# A minibinder and its interface with a cupin

We began with a 72-residue minibinder that rested its strands, loops and a helix against the target, a cupin from Pseudomonadota.

The target sequence, possibly one domain of the protein: MHNWGLARWFADGFGHDSPHFDCQSALNHDPCEERFGGSAMGVVMKPAVDAMTVTAVKGGTPLLPEKDRRSLGPHEFGGPYESRNLGDLFGLTQYGVMMETLPPGSRSSIRHWHTKSDEFVMVLEGELTLVTNEGETVTRSGMVVGFPAGKANAHHLINQSDADARFLVVGTRMPGDEVHYPHDDFKWAVSDDGTRFAAHKDGTPY

The starting design: MKNFMITITLKRDGKKKIVAEAIVEPDGKVIHFELISRDLNKPNGYSNFVLTDEEYEEVIEQFLEKLKEKLS

In silico complex, binder last:
Amino acid sequence: MHNWGLARWFADGFGHDSPHFDCQSALNHDPCEERFGGSAMGVVMKPAVDAMTVTAVKGGTPLLPEKDRRSLGPHEFGGPYESRNLGDLFGLTQYGVMMETLPPGSRSSIRHWHTKSDEFVMVLEGELTLVTNEGETVTRSGMVVGFPAGKANAHHLINQSDADARFLVVGTRMPGDEVHYPHDDFKWAVSDDGTRFAAHKDGTPY
Amino acid sequence: MKNFMITITLKRDGKKKIVAEAIVEPDGKVIHFELISRDLNKPNGYSNFVLTDEEYEEVIEQFLEKLKEKLS
């Protein structure tokens, strides 16, 4: 399970095994074999479910106490989050649907944009600061934002409030999509067996 | 010093598995942190593997220890 912000859920998706085998192939095998640990989650027992009953997957780094940050230096951590994969519960294959919960101080991801995948966000609860090339915009429950594929507007969400925030994110799963991280020496690369791995901008592995 | 990777393994079912990776800048900024739940004996490799709360705490503890060592 990847700890994904907006970009990663849609380029790689929860359960994504490689760019050579997109998320659709990972979702098409026997449903009974895919009901791991969360059997009620892999079998939709009702036509609709409360999203908050879907098992959350933890991710991200801790937010360090101020004293520990000072002893380690001025570090920037992304903070913890929880992700709930809503789309896979219903066997949706053409796009990812995730519900993300960000405690105060956490960010959704590093800033990124997609070459071929659209992204859509709706803030469900609390306040989140949207950061784009144009600057910062405070968003709140009910607000929406979209990021068309191929538009190089690197974005992410940060919870700068004092309460948990939650958002729905939808992203298309397009073959050949690439994620760009313009502010960081990081990209995804693909090995000969089709697995992706973290690499420097020049393509050499971490 | 260039950006570096920290990998974290846990022992599960008698085998060591890589369960997290992080990319860190030399000043300690974490630019990537991913929990990787892989079973390389399955077709997609890691679907539906979820860390327990205890396993997650161990991952974070190991990460912070290795980060401190790298930055010292």
């Amino acid at each position: 399970m990847h700890n994904w912000g907006l970009a990663r859920w849609f380029a790689d998706g929860f359960g994504h095994d490689s760019p050579h085998f997109d998320c659709q192939s990972a979702l098409n095998h026997d449903p009974c074999e895919e009901r791991f640990g969360g059997s009620a989650m892999g079998v939709v027992m009702k036509p609709a479910v409360d999203a908050m009953t879907v098992t959350a997957v933890k991710g991200g780094t801790p937010l360090l106490p101020e004293k520990d940050r000072r002893s380690l230096g001025p570090h920037e951590f992304g903070g913890p989050y929880e992700s709930r994969n809503l789309g896979d519960l219903f066997g949706l294959t053409q796009y990812g649907v995730m519900m993300e919960t960000l405690p105060p101080g956490s960010r959704s991801s590093i800033r990124h944009w997609h070459t071929k995948s659209d992204e859509f966000v709706m803030v469900l609860e609390g306040e989140l600061t949207l950061v784009t090339n144009e600057g910062e915009t405070v968003t709140r429950s009910g607000m929406v934002v979209g990021f068309p594929a191929g538009k190089a507007n690197a974005h992410h969400l940060i919870n700068q409030s004092d309460a948990d925030a939650r958002f729905l994110v939808v992203g298309t799963r397009m073959p050949g999509d690439e994620v760009h991280y313009p502010h960081d020496d990081f990209k995804w690369a693909v090995s000969d067996d089709g697995t992706r791995f973290a690499a420097h901008k020049d393509g050499t592995p971490y | 010093m260039k950006n570096f990777m920290i990998t974290i393994t846990l022992k599960r079912d008698g085998k060591k598995k890589i369960v997290a990776e992080a990319i860190v800048e030399p000043d300690g900024k974490v630019i990537h942190f991913e929990l990787i739940s892989r079973d390389l004996n399955k077709p997609n490799g890691y679907s539906n593997f979820v860390l327990t709360d205890e396993e997650y705490e161990e991952v974070i503890e190991q990460f912070l220890e290795k980060l401190k060592e790298k930055l010292s």

On one side, the binder's strand residues M5, I23 and H32 covered an aromatic patch formed by target F186, W188 and Y206. In the middle, a binder loop met target E76 through the backbone of V30, while its K29 made salt bridges to target E76 and D184. On the other side, the binder's helix laid Y56, I60, L64 and L67 along target K58, P62 and F77.

Every structure and outcome here was computed, not measured, with effects judged by comparing predicted interfaces. Each candidate was built on the best design so far, which I'll call the baseline, and compared with it.

## The central loop and the strands

The first candidate carried D27L, at a loop aspartate that only grazed target P74 and H75. Following this mutation, the binder was predicted to bind about as strongly as before, so the baseline stayed. The binder shifted, bringing its F63 against target T61, but the leucine merely brushed target L72. Presumably it found too little surface to bury itself against.

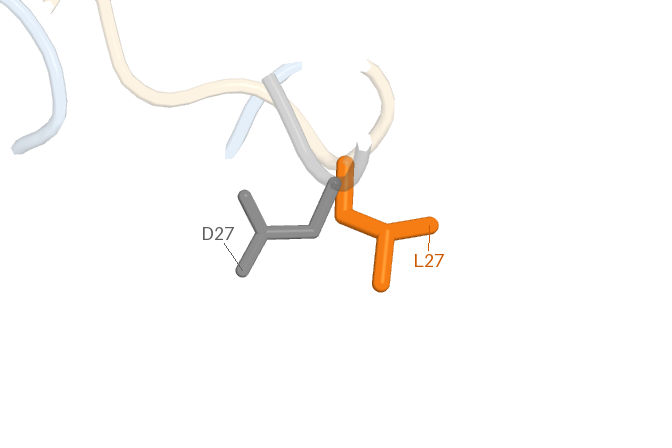
D27L, with the old side chain gray and the new one orange; target residues are blue in close-ups, though none is near enough here. In every panel, a dashed line is a polar contact in that particular model; only those that persist from model to model count as bonds in the text.

Next came M5F with K29H. The methionine had rested on target Y206, and the lysine had paired with target E76 and D184. Introduced into the baseline, the pair produced a loss in predicted binding and was dropped. No reliable placement of the binder emerged. A rigid ring may have fitted poorly at position 5, or a shorter, mostly neutral histidine may have given up the salt bridges; we could not separate the two.

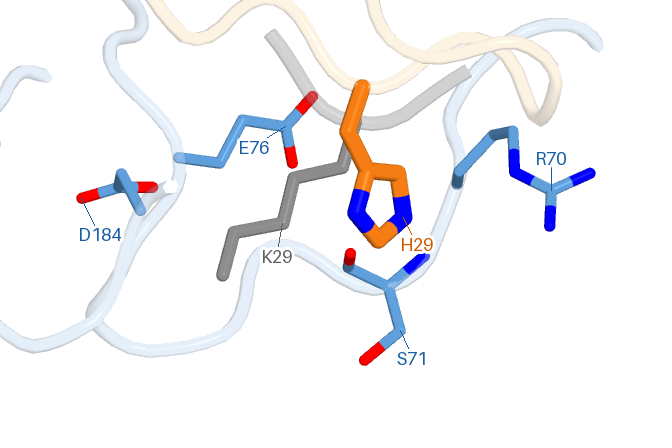
Binder mutation K29H with target R70, S71, E76 and D184.

Then we had I23V with S37V. The strand isoleucine had touched target F186, A198 and Y206, while the loop serine had no regular partner. Relative to the baseline, this candidate was expected to bind about the same, and it was not kept. V23 lost target A198 but retained both aromatic rings, which may have been enough. V37 made no lasting contact.

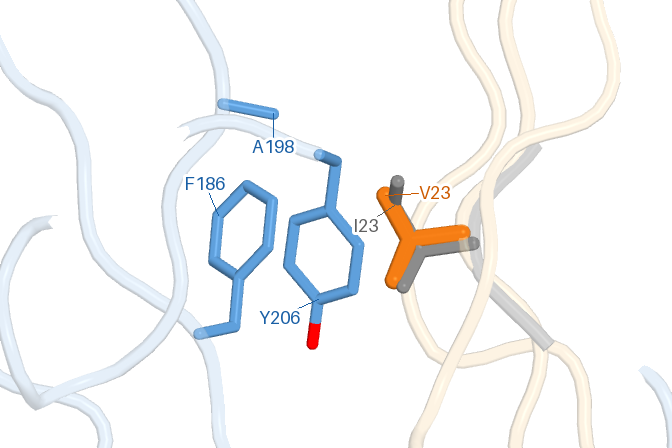
Binder mutation I23V with target F186, A198 and Y206.

E34T replaced a glutamate on the third strand that had lain against target R8 in a salt bridge. Following the mutation, computed binding was about as strong as before, and the baseline stood. The threonine found no steady partner, suggesting that this salt bridge had contributed little, as is common when water competes for the charges.

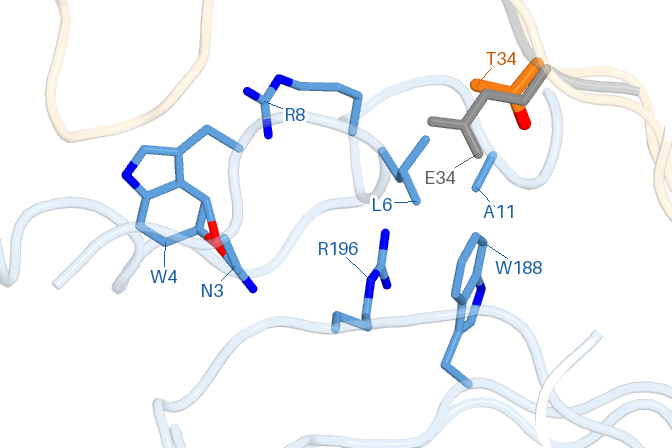
Binder mutation E34T with nearby target residues including W4, R8, W188 and R196.

M5N changed the first-strand methionine that lay on target Y206. Introduced into the baseline, it weakened predicted binding and was discarded. The complex was too uncertain to read contacts from, but a short polar amide would plausibly cover a tyrosine ring less well than a long, flexible, nonpolar side chain.

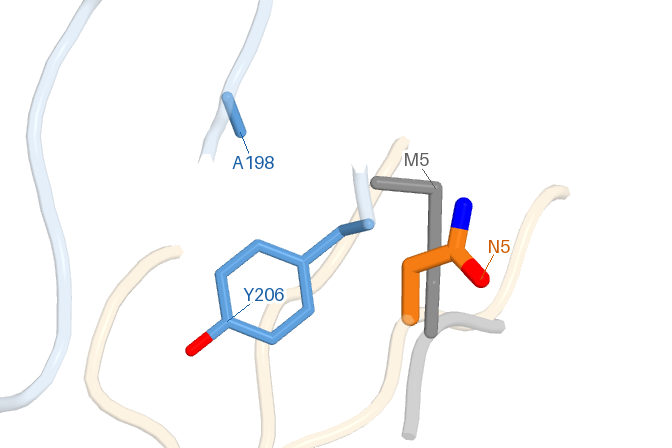
Binder mutation M5N with target A198 and Y206.

H32L altered a third-strand histidine that sat against target F186 and W188. Relative to the baseline, this candidate was predicted to bind better, and it became the new baseline. Leucine kept the same partners, and a shift brought binder E34 against target W188. The likely explanation was that these rings suited a wholly nonpolar neighbor, which has no polar nitrogens to pull out of water.

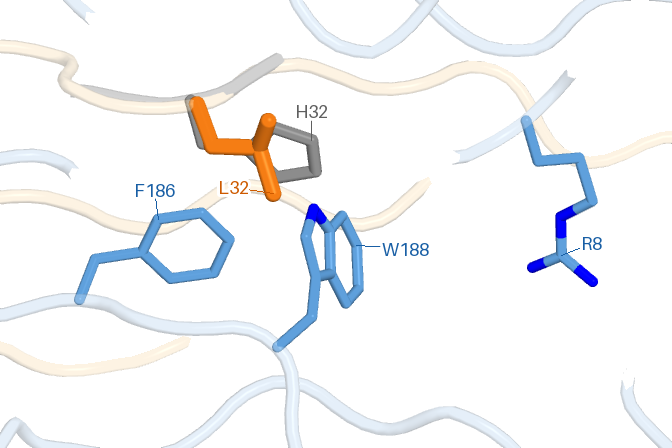
Binder mutation H32L with target R8, F186 and W188.

## The helix and the loops

With L32 in place, we came to D53Y, at a helix aspartate that had formed a salt bridge with target K58. Following this mutation, the binder was modelled to bind about as well as before, so the aspartate stayed. Tyrosine leaned on the same lysine, perhaps trading charge pairing for packing. Elsewhere, binder I31 and L71 reached target F186 and R70, respectively, while binder L64 left target F77.

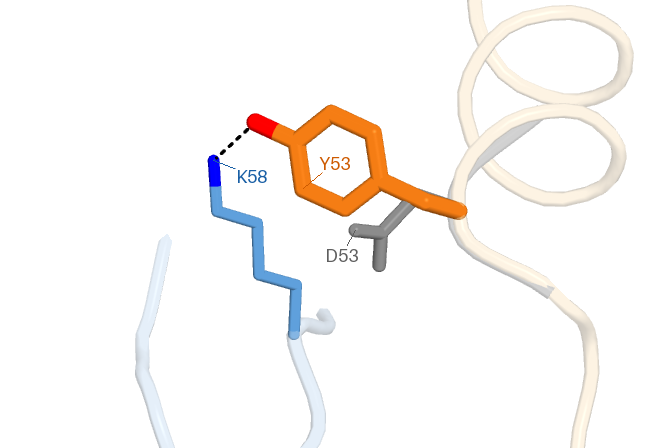
Binder mutation D53Y with target K58, the old binder laid onto the new pose.

One helical turn along was Y56Q. This tyrosine had lain against target K58 and hydrogen-bonded to the backbone of target G60. Introduced into the baseline, the mutation produced a loss in computed binding and was rejected. Glutamine scarcely reached K58, and although the shifted binder picked up other contacts, its E34 and L64 came away from target W188 and F77. The tyrosine probably mattered because it offered both a broad packing surface and a hydroxyl within reach of the backbone.

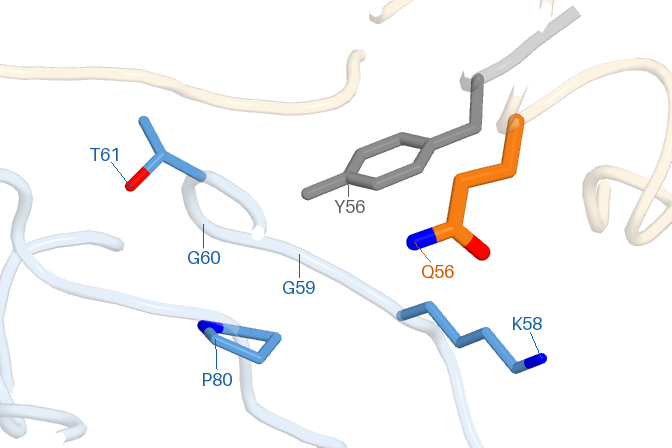
Binder mutation Y56Q with target K58, G59, G60, T61 and P80.

The next candidate combined G28Y and D53E. The loop glycine had made a backbone hydrogen bond to target H75, and the aspartate had paired with target K58. Relative to the baseline, it was predicted to bind far worse, and it went no further. No dependable bound arrangement was found. Glycine allows backbone shapes and close approaches that tyrosine does not, so I would suspect G28Y over the charge-preserving D53E, though neither was tested alone.

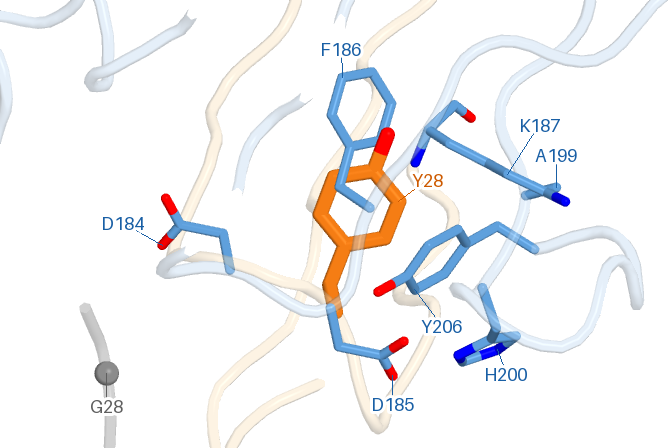
Binder mutation G28Y, laid onto the earlier design's pose, with target residues including D184, F186, H200 and Y206.

N44S changed a loop asparagine with no consistent target contact. Following it, predicted binding remained about the same, and so we kept the baseline. The serine's backbone hydrogen-bonded to target T195, while binder E34 and L64 lost their packing against target W188 and F77. These changes may have cancelled out.

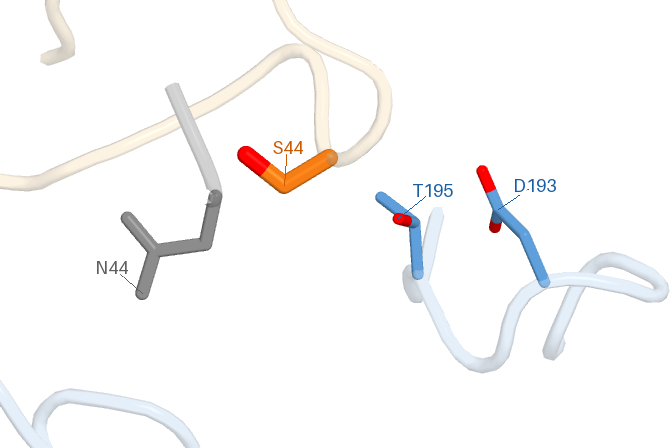
Binder mutation N44S with target D193 and T195, the old binder laid onto the new pose.

D27S took us back to the loop aspartate that skimmed target P74 and H75. Introduced into the baseline, it produced a gain in predicted binding and was carried forward alongside H32L. Serine only brushed target L72, and binder I31 settled against target F186, though that contact had also appeared with D53Y without a gain. Losing the charge was unlikely to be the whole story, since leucine here had made no difference in the starting design. Perhaps a small polar residue better suited this loop.

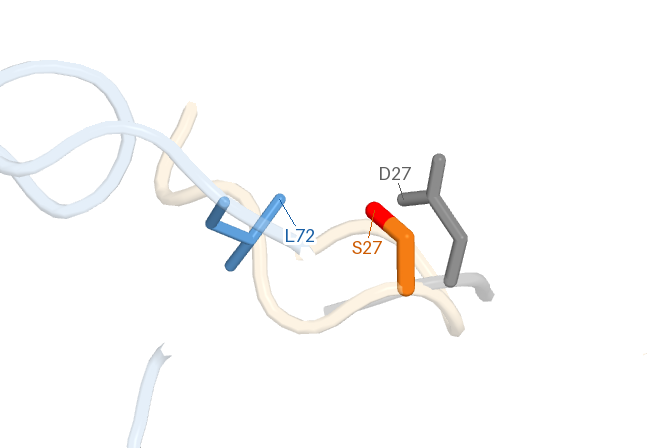
Binder mutation D27S with target L72.

## The sheet and its surrounding loops

Next, I23R arrived with K42I. The isoleucine now lay against target F186 and Y206, while the loop lysine had no regular partner. Relative to the baseline, the pair was expected to bind much more weakly, and it was dropped. The binder could not be placed with confidence. Forcing a charge into a nonpolar contact seemed the likelier cause, given that valine had been tolerated there, but K42I could have contributed.

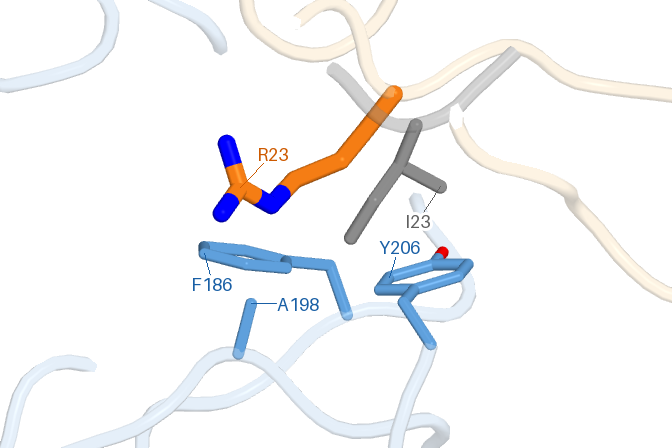
Binder mutation I23R with target F186, A198 and Y206.

T9E replaced a first-strand threonine that made no lasting contact with the target. Following this mutation, computed binding was essentially unchanged, and the baseline held. The glutamate found no partner either, so its charge presumably had little to act on.

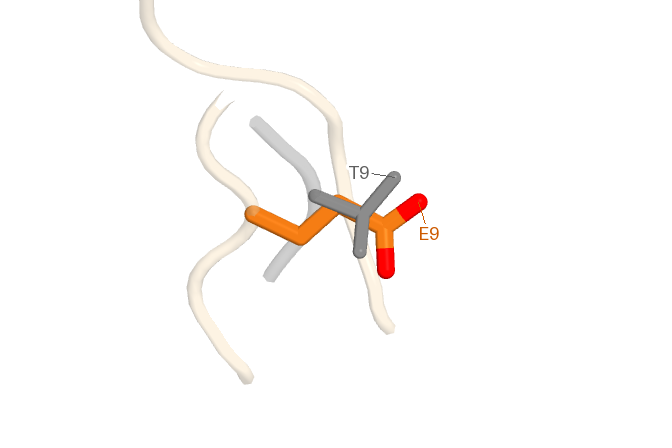
Binder mutation T9E, with no target residue near enough to draw.

S37T revisited the loop serine, still without a steady target partner. Introduced into the baseline, it produced no net change in predicted binding and was not retained. Like valine earlier, threonine stayed unengaged. Binder K29 lost its salt bridge to target E76, suggesting that this pairing was dispensable.

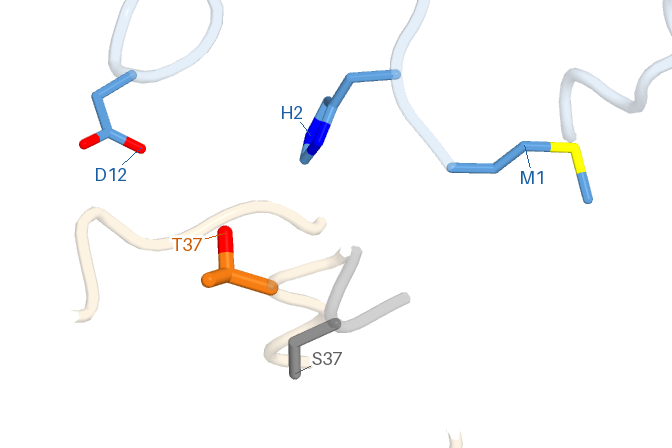
Binder mutation S37T with target M1, H2 and D12.

Then came F33L with D53E. The third-strand phenylalanine had covered target G60 and T61, and in this baseline the aspartate only grazed target K58. Relative to the baseline, the candidate was predicted to bind worse and was set aside.

E53 packed and formed a salt bridge with target K58, but L33 kept only target T61. As the binder moved, it gained contacts with target G59 and P19, while its L32 left target W188 and its K29 lost the bridge to target E76. Losing a flat ring over the glycine may have outweighed the gains, although neither mutation was isolated.

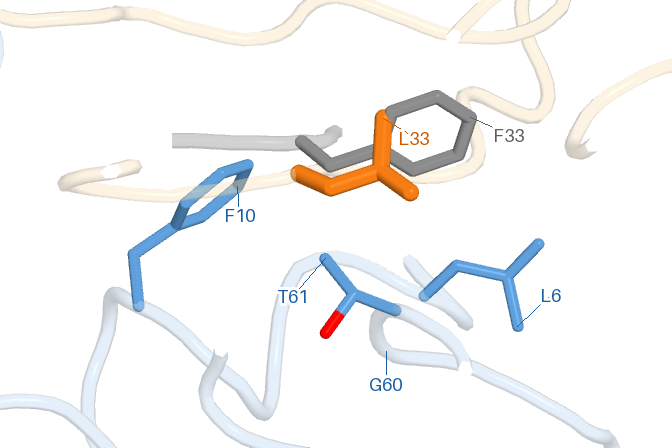
Binder mutation F33L with target L6, F10, G60 and T61.

Another candidate paired L10M with R38K. The first-strand leucine had no regular target contact, and the loop arginine had hydrogen-bonded to the backbone of target R196. Following these mutations, the binder was predicted to bind more strongly, and both entered the baseline. Neither new residue touched the target consistently. The binder shifted, its S27 gaining a backbone hydrogen bond to target R70 and its K29 losing the bridge to target E76. These contacts did not clearly explain the gain, and neither mutation could claim it alone.

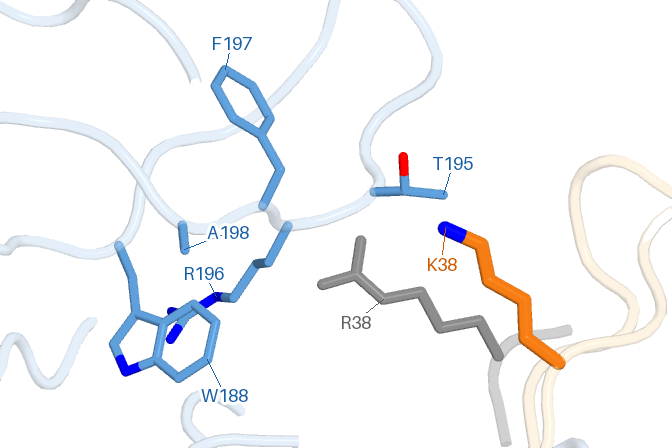
Binder mutation R38K with target W188, T195, R196, F197 and A198.

K29R came with F49P. The central-loop lysine had rested on target E76 and paired with target D184, while the phenylalanine, in another loop, had no steady partner. Introduced into the baseline, the pair left modelled binding about where it was and was not adopted. Arginine reproduced the lysine's contacts, suggesting that either long, positive side chain could serve. Proline stayed unengaged, and binder Y46 and N48 reached target M1 and W9 without evident benefit.

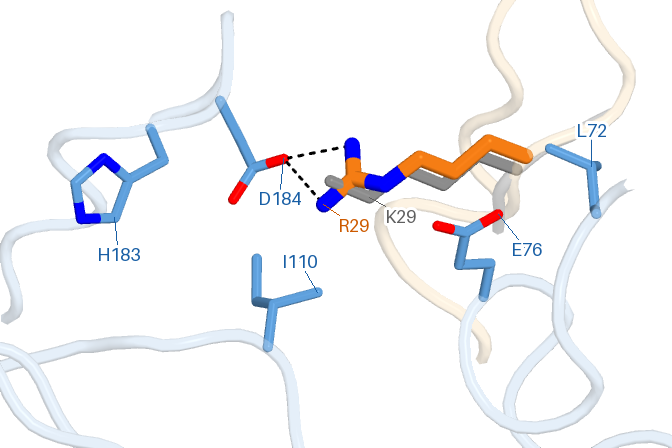
Binder mutation K29R with target L72, E76, I110, H183 and D184.

## The whole interface

The best design carried L10M, D27S, H32L and R38K: MKNFMITITMKRDGKKKIVAEAIVEPSGKVILFELISKDLNKPNGYSNFVLTDEEYEEVIEQFLEKLKEKLS

It was predicted to bind far better than the starting design, with moderate confidence in the modelled interface.

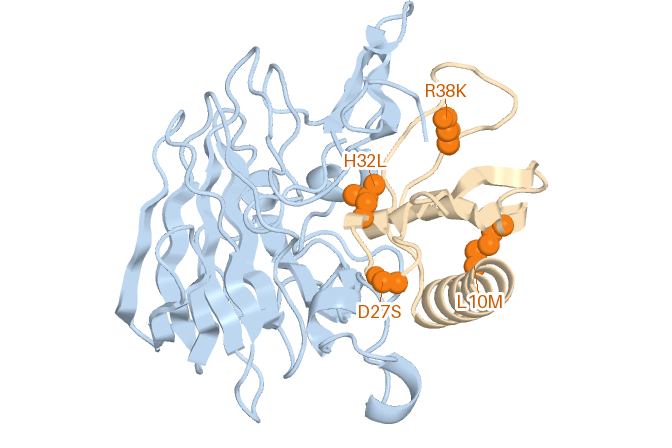
The final complex, with the target pale blue, the binder pale orange and the side chains that differ from the start as orange spheres.

So what did this target want? Over its F186, W188 and Y206, the predictions favored nonpolar side chains, supplied by binder M5, I23, I31 and L32. Leucine outperformed histidine at 32, and valine was tolerated at 23. Along target K58 to T61, they favored the binder's aromatic Y56, with its hydrogen bonds to the target backbone, and probably F33. Binder I60, F63, L64 and L67 covered target T61, P62 and F77, though these positions were never varied.

In the binder's central loop, the favored design had a small polar serine at 27, glycine at 28, a positive residue at 29 facing target D184, and the backbone of V30 bonded to target E76 and R107. The salt bridges from binder positions 34 and 53 appeared optional.

The clearest things to avoid were polar amides in place of binder M5 or Y56. The predictions also warned against a charge at 23, bulk at 28, loss of the ring at 33, and M5F together with K29H, although each of those warnings came from a candidate carrying two mutations.